# Substitutions in an antibody Fv against a flavoprotein domain-containing protein

The target is a flavoprotein domain-containing protein from Bilateria.

Target sequence: MATRKKVLLGCTGSVATIKLPLLCEKLWEQNVDVRVVVTERAKHFLKEAELPPGTQILSDTVEWAAWQDRGDPVLHIDLVKWADVFLIAPLDANTLGKLASGICDNILTCVARAWDPMKPLLFCPAMNTKMWEHPITATQVNSSIL

Starting heavy and light chains, each numbered sequentially: VH: QVQLQESGPGLVAPSQSLSITCTVSGFSLTDSNVNWVRQPPGKGLEWLGMIRARGRTTYNSALKSRLSISKDNSKSQVFLKMNSLHTDDTARYYCARSKNNFFAYWGQGTTLTVSS VL: DIVLTQSPASLSASVGETVTITCRASGNIFFSLAWYQQKQGKSPQLLVYYAAVKADGVPSRFSGSGSGTQYSLKINSLQPEDFGSYYCQHTADTSETFGGGTKLEIK

The two are predicted to dock like this:
């Protein structure tokens, strides 16, 4: 009947990343296709063995390996074409700053920069309450929405 | 050092059940996934199923009705059971630990012969 | 489910030659492909994962490449120890499948 929803999950270096396998499991149970992109720091918190079968974890290591032939299609462009929704959960303060300024220096931020503005981009900030209340943080969130 | 070792009955009659044990060392079953793969003589590799660190299982759909995978974390053992054996189930059976969903560590395998 | 078609099924080559083995997927697998080597009477050994990342201790003459649905394993300057069977494997969805294998024989 309906096509399976395709969700791209972005994970950053936050303790909240420990909870991502539970989210993936719930999405998998609802017949949602999930692929995960991670920052290098996020790898520290993500327990691969707790993910549903067939869940791909894609990092800069994978993109670098794919690029060794120069001029081949980039992984992050393929992921943008594949996904219906991009959800960044958790979004740490470092990555929020990169998104706000347009920096594209890892697979997650490159996906975000190439993301189709006609498709949903959602995020769950992982910053603590005091950092969230900081004036510069509000500026960074507003820039990311745009 | 990561090691996996299979042990099983070697020879089993048709229509009976198989039980093979994979004993692991150098890693914990509570944080790793273990897979079962078989290879009939002179043929290719066939994935049978997986047990995840948290205990959920996934099976090859063609064999699902006959397979059961379980484990004992405290004994570092994973168990493969297969019911209603046929001569076509004659193969070498491997257990393998996944790394990034790819099989980086394999046991030596154990041969099962299904014969009258 | 995604099906892997591996070719050729068998291949004869001489020491020193360069060979390429291919694996075609029935749908995009986003680099989630591994290559394994199996020598006669031995367990499979992981050579390449994520299409192009070499596993530890794998000689530089092995290289993986590809994207989308088309992937290849290239072996430059074959050595006597490279003869055996080669398998591709994907984990792009909830199925865990292998290609049919390629038997690499000395000419």
């Amino acid at each position: 009947m309906a096509t399976r929803k395709k969700v791209l999950l972005g994970c950053t270096g936050s303790v909240a990343t420990i909870k991502l396998p539970l989210l993936c499991e719930k999405l998998w149970e609802q017949n949602v296709d999930v692929r995960v992109v991670v920052t290098e720091r996020a790898k520290h918190f993500l327990k691969e063995a707790e993910l549903p079968p067939g869940t791909q974890i894609l990092s800069d290591t994978v993109e670098w390996a794919a690029w060794q032939d120069r001029g081949d299609p980039v992984l992050h462009i393929d992921l943008v074409k594949w996904a219906d929704v991009f959800l960044i959960a958790p979004l740490d303060a470092n990555t929020l700053g990169k998104l706000a300024s347009g920096i594209c220096d890892n697979i997650l931020t490159c996906v975000a920069r190439a993301w189709d503005p006609m498709k949903p981009l959602l995020f769950c900030p992982a910053m603590n309450t005091k950092m969230w209340e900081h004036p510069i943080t509000a500026t960074q969130v507003n820039s990311s929405i745009l | 050092q990561v090691q996996l070792q299979e042990s099983g009955p070697g020879l089993v009659a048709p229509s009976q059940s198989l039980s093979i044990t994979c004993t692991v060392s150098g890693f914990s079953l509570t944080d790793s996934n273990v897979n079962w793969v078989r290879q009939p003589p002179g043929k290719g590799l066939e994935w049978l199923g997986m047990i995840r660190a948290r205990g959920r299982t996934t099976y090859n759909s063609a064999l699902k009705s006959r397979l059961s995978i379980s484990k004992d974390n405290s004994k570092s053992q994973v168990f493969l059971k297969m019911n209603s054996l046929h001569t076509d189930d004659t193969a070498r059976y491997y257990c393998a630990r996944s790394k990034n969903n790819f099989f980086a560590y394999w046991g030596q395998g154990t041969t099962l012969t299904v014969s009258s | 489910d995604i099906v892997l078609t591996q070719s050729p099924a068998s291949l004869s080559a001489s020491v020193g030659e360069t060979v390429t083995i291919t694996c075609r997927a029935s749908g995009n697998i986003f680099f989630s492909l591994a290559w394994y080597q199996q020598k006669q009477g031995k367990s499979p050994q992981l050579l390449v994962y994520y299409a192009a990342v070499k596993a530890d201790g794998v000689p530089s003459r092995f290289s993986g490449s590809g994207s989308g649905t088309q992937y290849s394993l290239k072996i430059n300057s074959l050595q006597p120890e490279d003869f055996g069977s080669y398998y591709c494997q994907h984990t792009a969805d909830t199925s865990e499948t292998f290609g049919g294998g390629t038997k690499l024989e000395i000419k």

All structures and binding changes here are computed by a model that judges predicted interfaces; none is measured.

## Heavy asparagine 33 to phenylalanine, light threonine 94 to methionine

How does a candidate with these larger, hydrophobic side chains fare?

It underperforms the starting sequence in silico by a wide margin. Originally, heavy Asn33 rests against target Ala49 and light Thr94 against target Trp28. The candidate cannot be placed reliably on the target, so contacts cannot explain the drop.

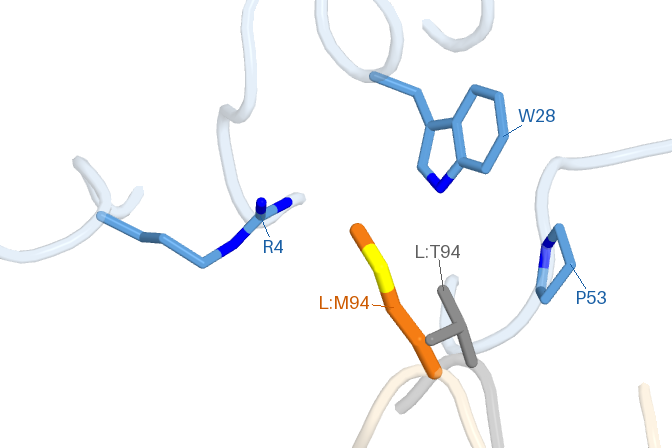
Light threonine 94 to methionine, with the old side chain gray, the new one orange, and target Arg4, Trp28 and Pro53 blue. Dashes in these pictures mark polar contacts in a single prediction; the description keeps to bonds found in a majority of the models.

## Light alanine 92 to aspartate, light aspartate 93 to arginine

What follows from rearranging the charges of CDR-L3?

The candidate is superior by the score and becomes the parent sequence. Light Asp93 only grazed the target, whereas Arg93 forms a salt bridge with target Asp33, lies against Trp28, and hydrogen-bonds to Asn31 and the backbone of Trp28 and Val32. These gains probably outweigh its closeness to the target's positive Arg4. Light position 92 stays peripheral, although the pairing leaves each substitution's share uncertain.

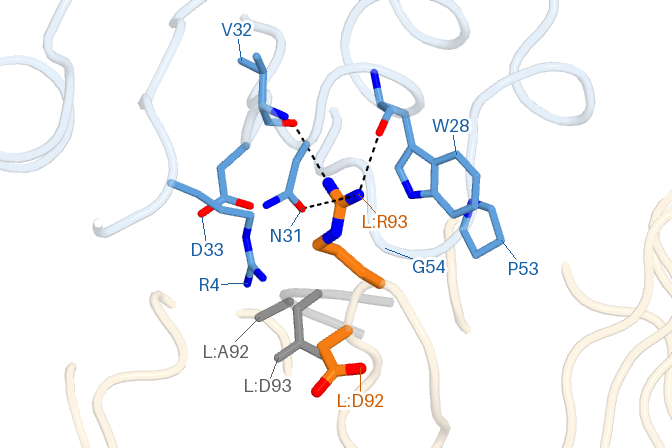
Light aspartate 93 to arginine and alanine 92 to aspartate, with target Arg4, Trp28, Asn31, Val32 and Asp33.

## Light phenylalanine 31 to leucine, light aspartate 92 to proline

Does it matter if CDR-L1 gives up an aromatic ring while CDR-L3 gains a proline?

The score hardly moves, and the parent sequence stays. Light Leu31 keeps the ring's contacts with target Ala66 and Leu75 and adds Val62, suggesting that either hydrophobic side chain serves. Light Pro92, like the aspartate, only skims target Pro53 and Gly54.

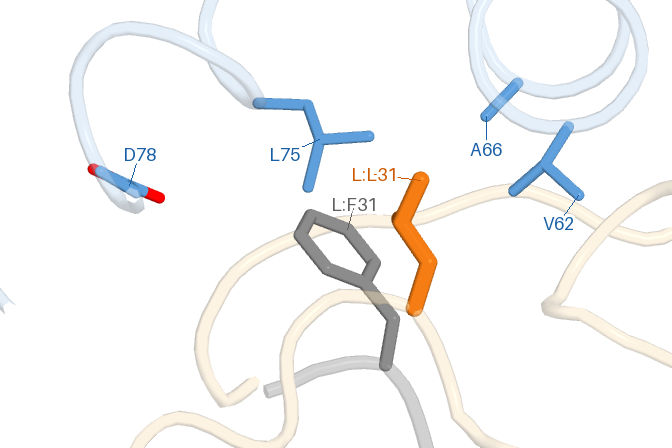
Light phenylalanine 31 to leucine, with target Val62, Ala66, Leu75 and Asp78.

## Light phenylalanine 31 to tyrosine

What does a hydroxyl on that ring do?

This candidate outperforms the parent sequence in silico and replaces it. Light Tyr31 still lies against target Ala66 and Leu75, and now hydrogen-bonds to Asp78. Tyrosine plausibly suits this hydrophobic patch because its hydroxyl can pair with the carboxylate at the edge.

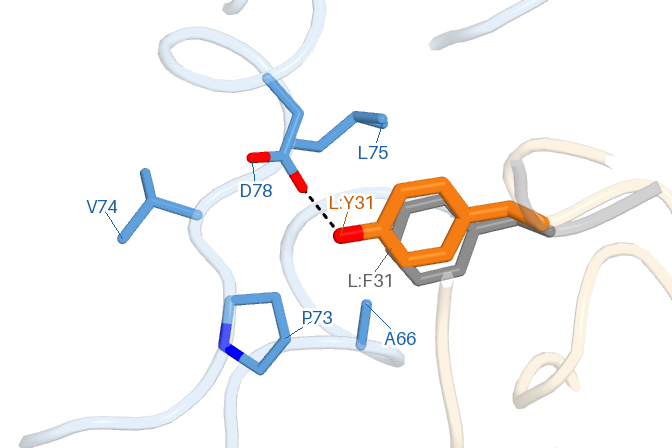
Light phenylalanine 31 to tyrosine, with target Ala66, Pro73, Leu75 and Asp78.

## Heavy asparagine 100 to leucine, light tyrosine 50 to lysine

How do leucine in CDR-H3 and lysine in CDR-L2 compare with the originals?

Together they are inferior by the score, and neither is kept. Heavy Leu100 trades a hydrogen bond to the target's Thr55 backbone for packing against Glu48 and Ile57. Light Tyr50 covered target Gln56, Ile57, Leu58 and Val62 and bonded to the Ile57 backbone, while lysine scarcely reaches Ile57. Either loss could be responsible.

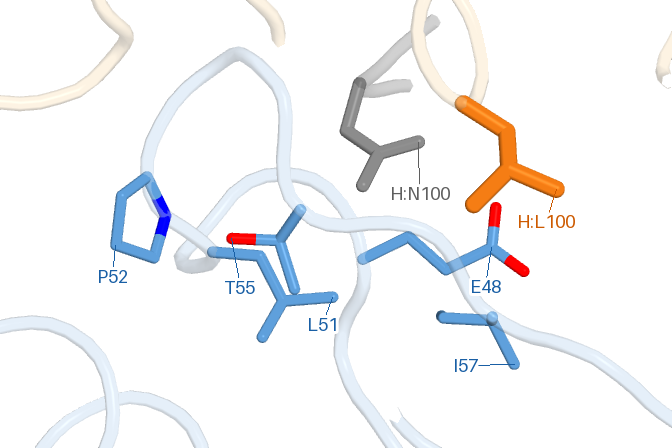
Heavy asparagine 100 to leucine, with target Glu48, Thr55 and Ile57.

## Heavy alanine 53 to valine

What comes of a little more bulk in CDR-H2?

The candidate roughly ties in silico and is set aside. Alanine only brushed target Ala49, while valine sits against Ala49 and Glu50. That extra contact appears to be worth little.

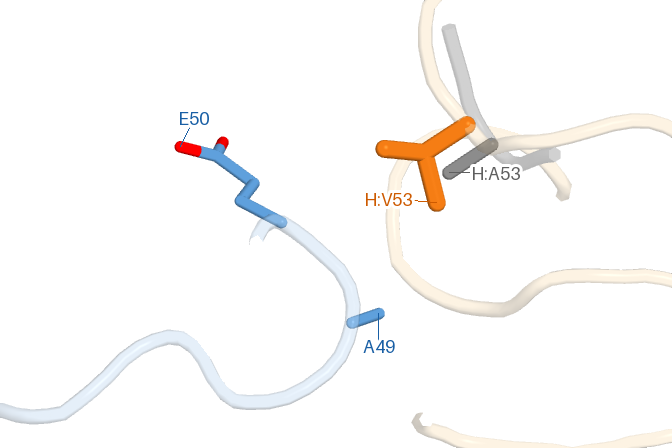
Heavy alanine 53 to valine, with target Ala49 and Glu50.

## Heavy serine 32 to histidine

Does an imidazole ring in CDR-H1 make a difference?

By the score it makes almost none, so serine remains. Both side chains make only glancing contact with target Ala49. Elsewhere, hydrogen bonds form to target Glu48 and others are lost at Glu50 and Thr55, perhaps cancelling out.

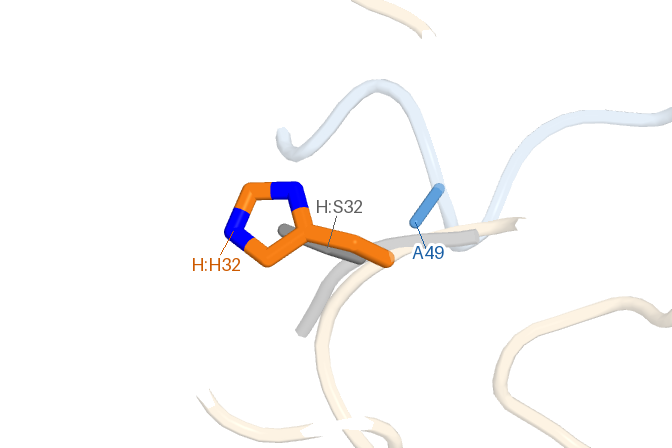
Heavy serine 32 to histidine, with target Ala49.

## Heavy asparagine 101 to aspartate, light arginine 93 to leucine

What happens when CDR-H3 gains a negative charge and CDR-L3 loses a positive one?

The candidate underperforms in silico and is dropped. Heavy Asp101 loses asparagine's hydrogen bond to the target's Thr55 backbone. Light Leu93 touches target Trp28 and Pro52 but cannot reproduce arginine's hydrogen bonds or its salt bridge to Asp33. The missing polar contacts are the likely cause, though the blame cannot be divided.

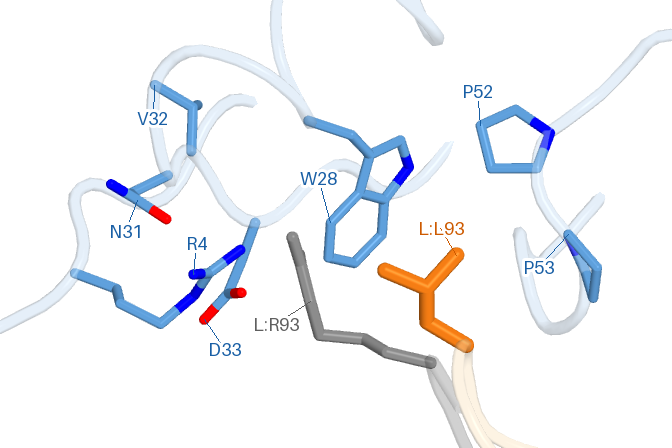
Light arginine 93 to leucine, with target Arg4, Trp28, Asp33 and Pro52.

## Light phenylalanine 30 to tyrosine

How does this CDR-L1 ring respond to a hydroxyl?

Tyrosine is inferior by the score, so phenylalanine stays. Both rings contact target Arg35 and Asp78, but tyrosine leaves Leu75 and Leu79 for Trp82. Unlike light Tyr31, it gains no hydrogen bond, so it may give up hydrophobic packing for little return.

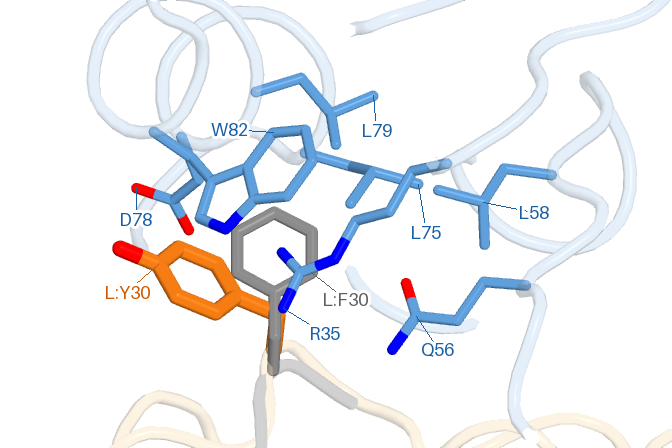
Light phenylalanine 30 to tyrosine, with target Arg35, Leu75, Asp78, Leu79 and Trp82.

## Heavy threonine 58 to phenylalanine, light serine 32 to glycine

What is the effect of adding a ring to CDR-H2 while removing a side chain from CDR-L1?

The pair outperforms the parent sequence in silico, and both substitutions carry forward. Heavy Thr58 had no consistent contact, but Phe58 settles against target Trp28, as heavy Arg56 now does too. Light Gly32 largely gives up serine's contact with target Gln56. Aromatic packing seems the likelier source of the gain, but neither substitution is tested alone.

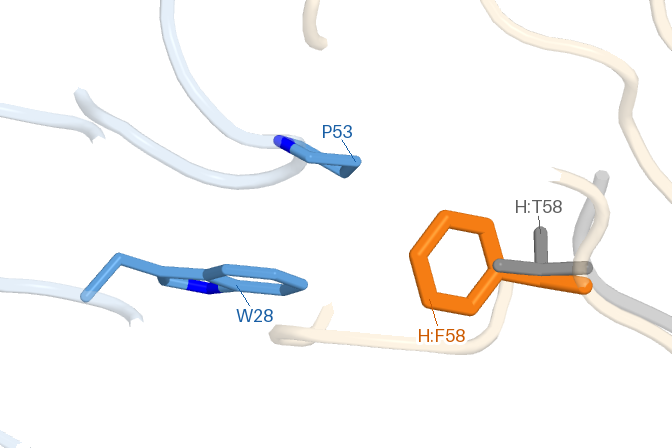
Heavy threonine 58 to phenylalanine, with target Trp28 and Pro53.

## Heavy alanine 53 to valine, alongside heavy Phe58

Does valine behave differently in the new parent sequence?

Again the score is about level, and alanine is retained. Valine meets target Ala49 and Glu50 as before. Heavy Asn33 gains a hydrogen bond to the target's Ala49 backbone, while heavy Arg52 loses its salt bridge to target Glu25.

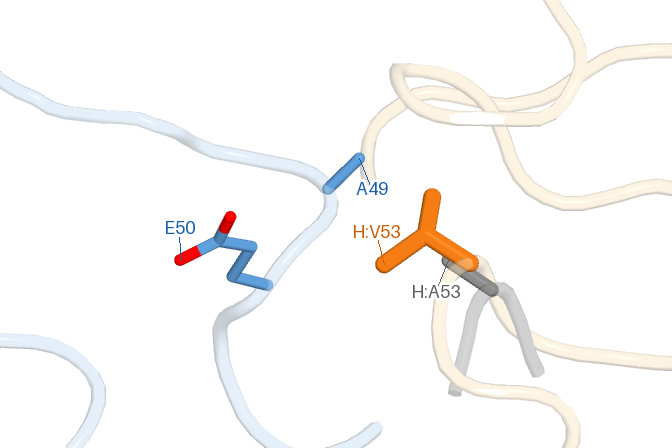
Heavy alanine 53 to valine, beside target Ala49 and Glu50.

## Light aspartate 92 to serine

Does the negative charge at this CDR-L3 position count?

Removing it changes little in silico, and the parent sequence stands. Serine and aspartate alike hardly reach target Pro53 and Gly54, which probably explains the tolerance.

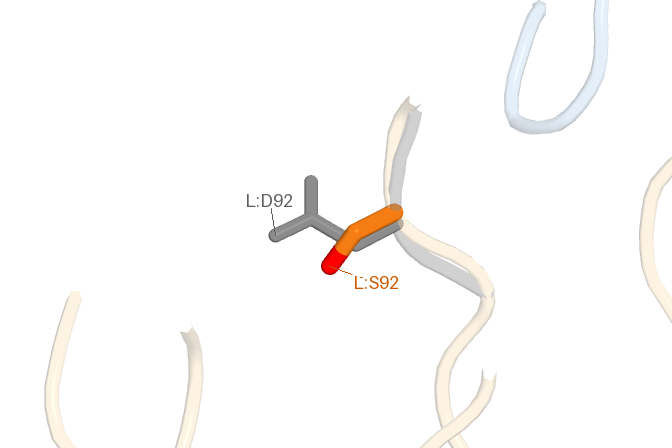
Light aspartate 92 to serine, with no target residue near enough to show.

## Heavy asparagine 100 to proline, light tyrosine 50 to asparagine

How does a candidate fare with proline in CDR-H3 and a small amide in CDR-L2?

It proves inferior by the score and is discarded. Heavy Pro100, lacking hydrogen-bond donors, touches target Leu51 but loses the bonds to the Gly54 and Thr55 backbone. Light Asn50 keeps target Val62 but lets go of the stretch from Gln56 to Leu58. These binder positions again change together, so their separate importance is unresolved.

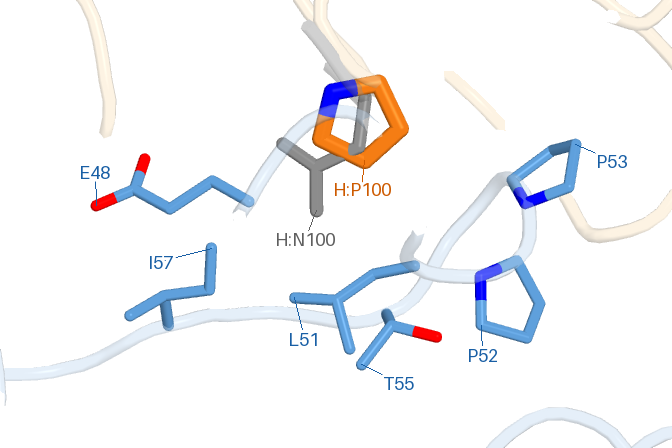
Heavy asparagine 100 to proline, with target Glu48, Leu51, Thr55 and Ile57.

## Heavy arginine 54 to lysine, light aspartate 92 to serine

What if a shorter basic side chain in CDR-H2 accompanies the serine?

The candidate is on a par with the parent sequence in silico and is not adopted. Heavy Lys54 reaches target Glu50, where arginine had no stable partner, and light Ser92 remains marginal. Heavy Asn100 loses hydrogen bonding to the target backbone as heavy Asn101 gains some, possibly compensating.

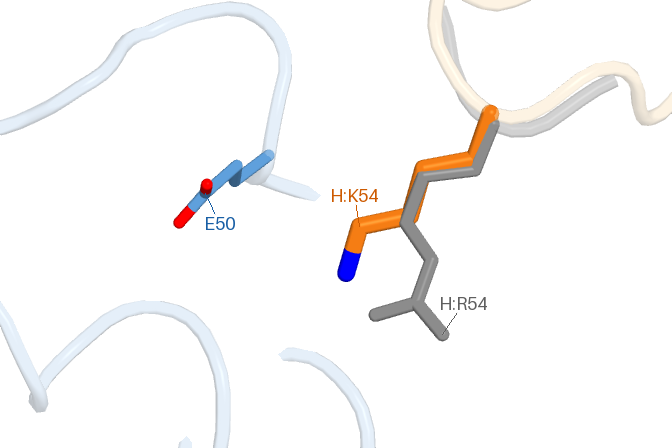
Heavy arginine 54 to lysine, with target Glu50.

## Heavy lysine 99 to aspartate

What does reversing a charge in CDR-H3 do?

It leaves the score essentially unchanged, and lysine is kept. Lysine lay against target Glu48, whereas aspartate finds no lasting contact. That contact may be dispensable, or a new salt bridge from heavy Arg54 to target Glu25 may offset its loss.

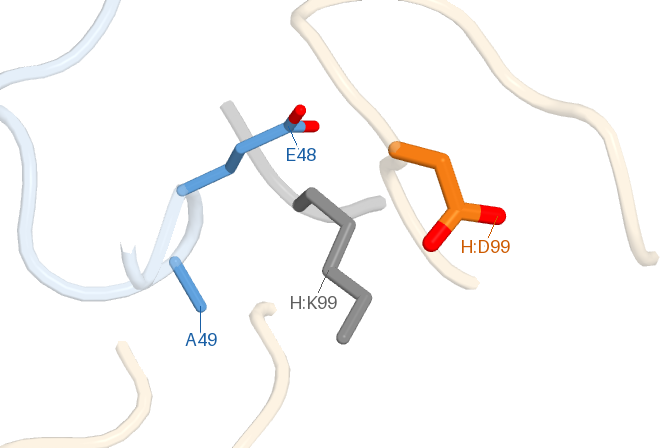
Heavy lysine 99 to aspartate, with target Glu48 and Ala49.

## The resulting design

The best design is the candidate that introduces heavy Phe58 and light Gly32, and it also carries light Tyr31, Asp92 and Arg93. It far outperforms the starting sequence in silico, and its interface is predicted with confidence.

Final sequences: VH: QVQLQESGPGLVAPSQSLSITCTVSGFSLTDSNVNWVRQPPGKGLEWLGMIRARGRTFYNSALKSRLSISKDNSKSQVFLKMNSLHTDDTARYYCARSKNNFFAYWGQGTTLTVSS VL: DIVLTQSPASLSASVGETVTITCRASGNIFYGLAWYQQKQGKSPQLLVYYAAVKADGVPSRFSGSGSGTQYSLKINSLQPEDFGSYYCQHTDRTSETFGGGTKLEIK

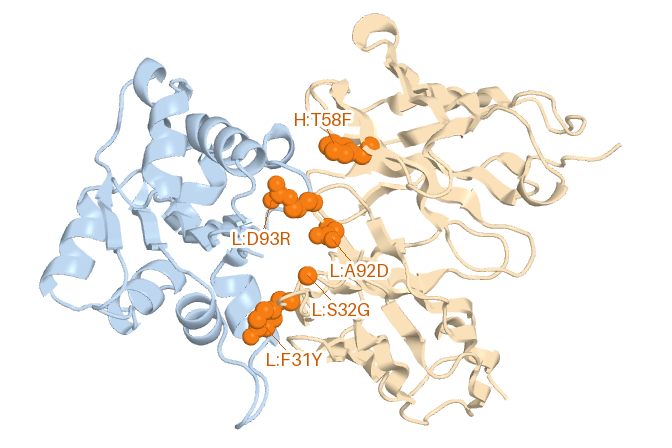
The whole final complex, with the target pale blue, the binder pale orange and the substituted side chains as orange spheres.

## What this target wants from a binder

On the light chain, the predictions favor arginine at 93, long enough to reach target Asp33 and the nearby backbone. They favor phenylalanine at light 30, against target Leu75 and Leu79, but tyrosine at light 31, whose hydroxyl can meet target Asp78. An aromatic ring at heavy 58 appears to suit target Trp28, at least alongside light Gly32.

The target backbone from Gly54 to Ile57 seems to want hydrogen-bonding partners, supplied by heavy Asn100, heavy Asn101 and light Tyr50. Heavy Arg52 adds a modelled salt bridge to target Glu25, though no substitution tests it.

The predictions argue against tyrosine at light 30, paired substitutions that strip the polar contacts of light 50 and 93 or heavy 100 and 101, and especially heavy Phe33 combined with light Met94. The substitutions tried at heavy 32, 53, 54 and 99, and serine or proline at light 92, offer little change in predicted binding.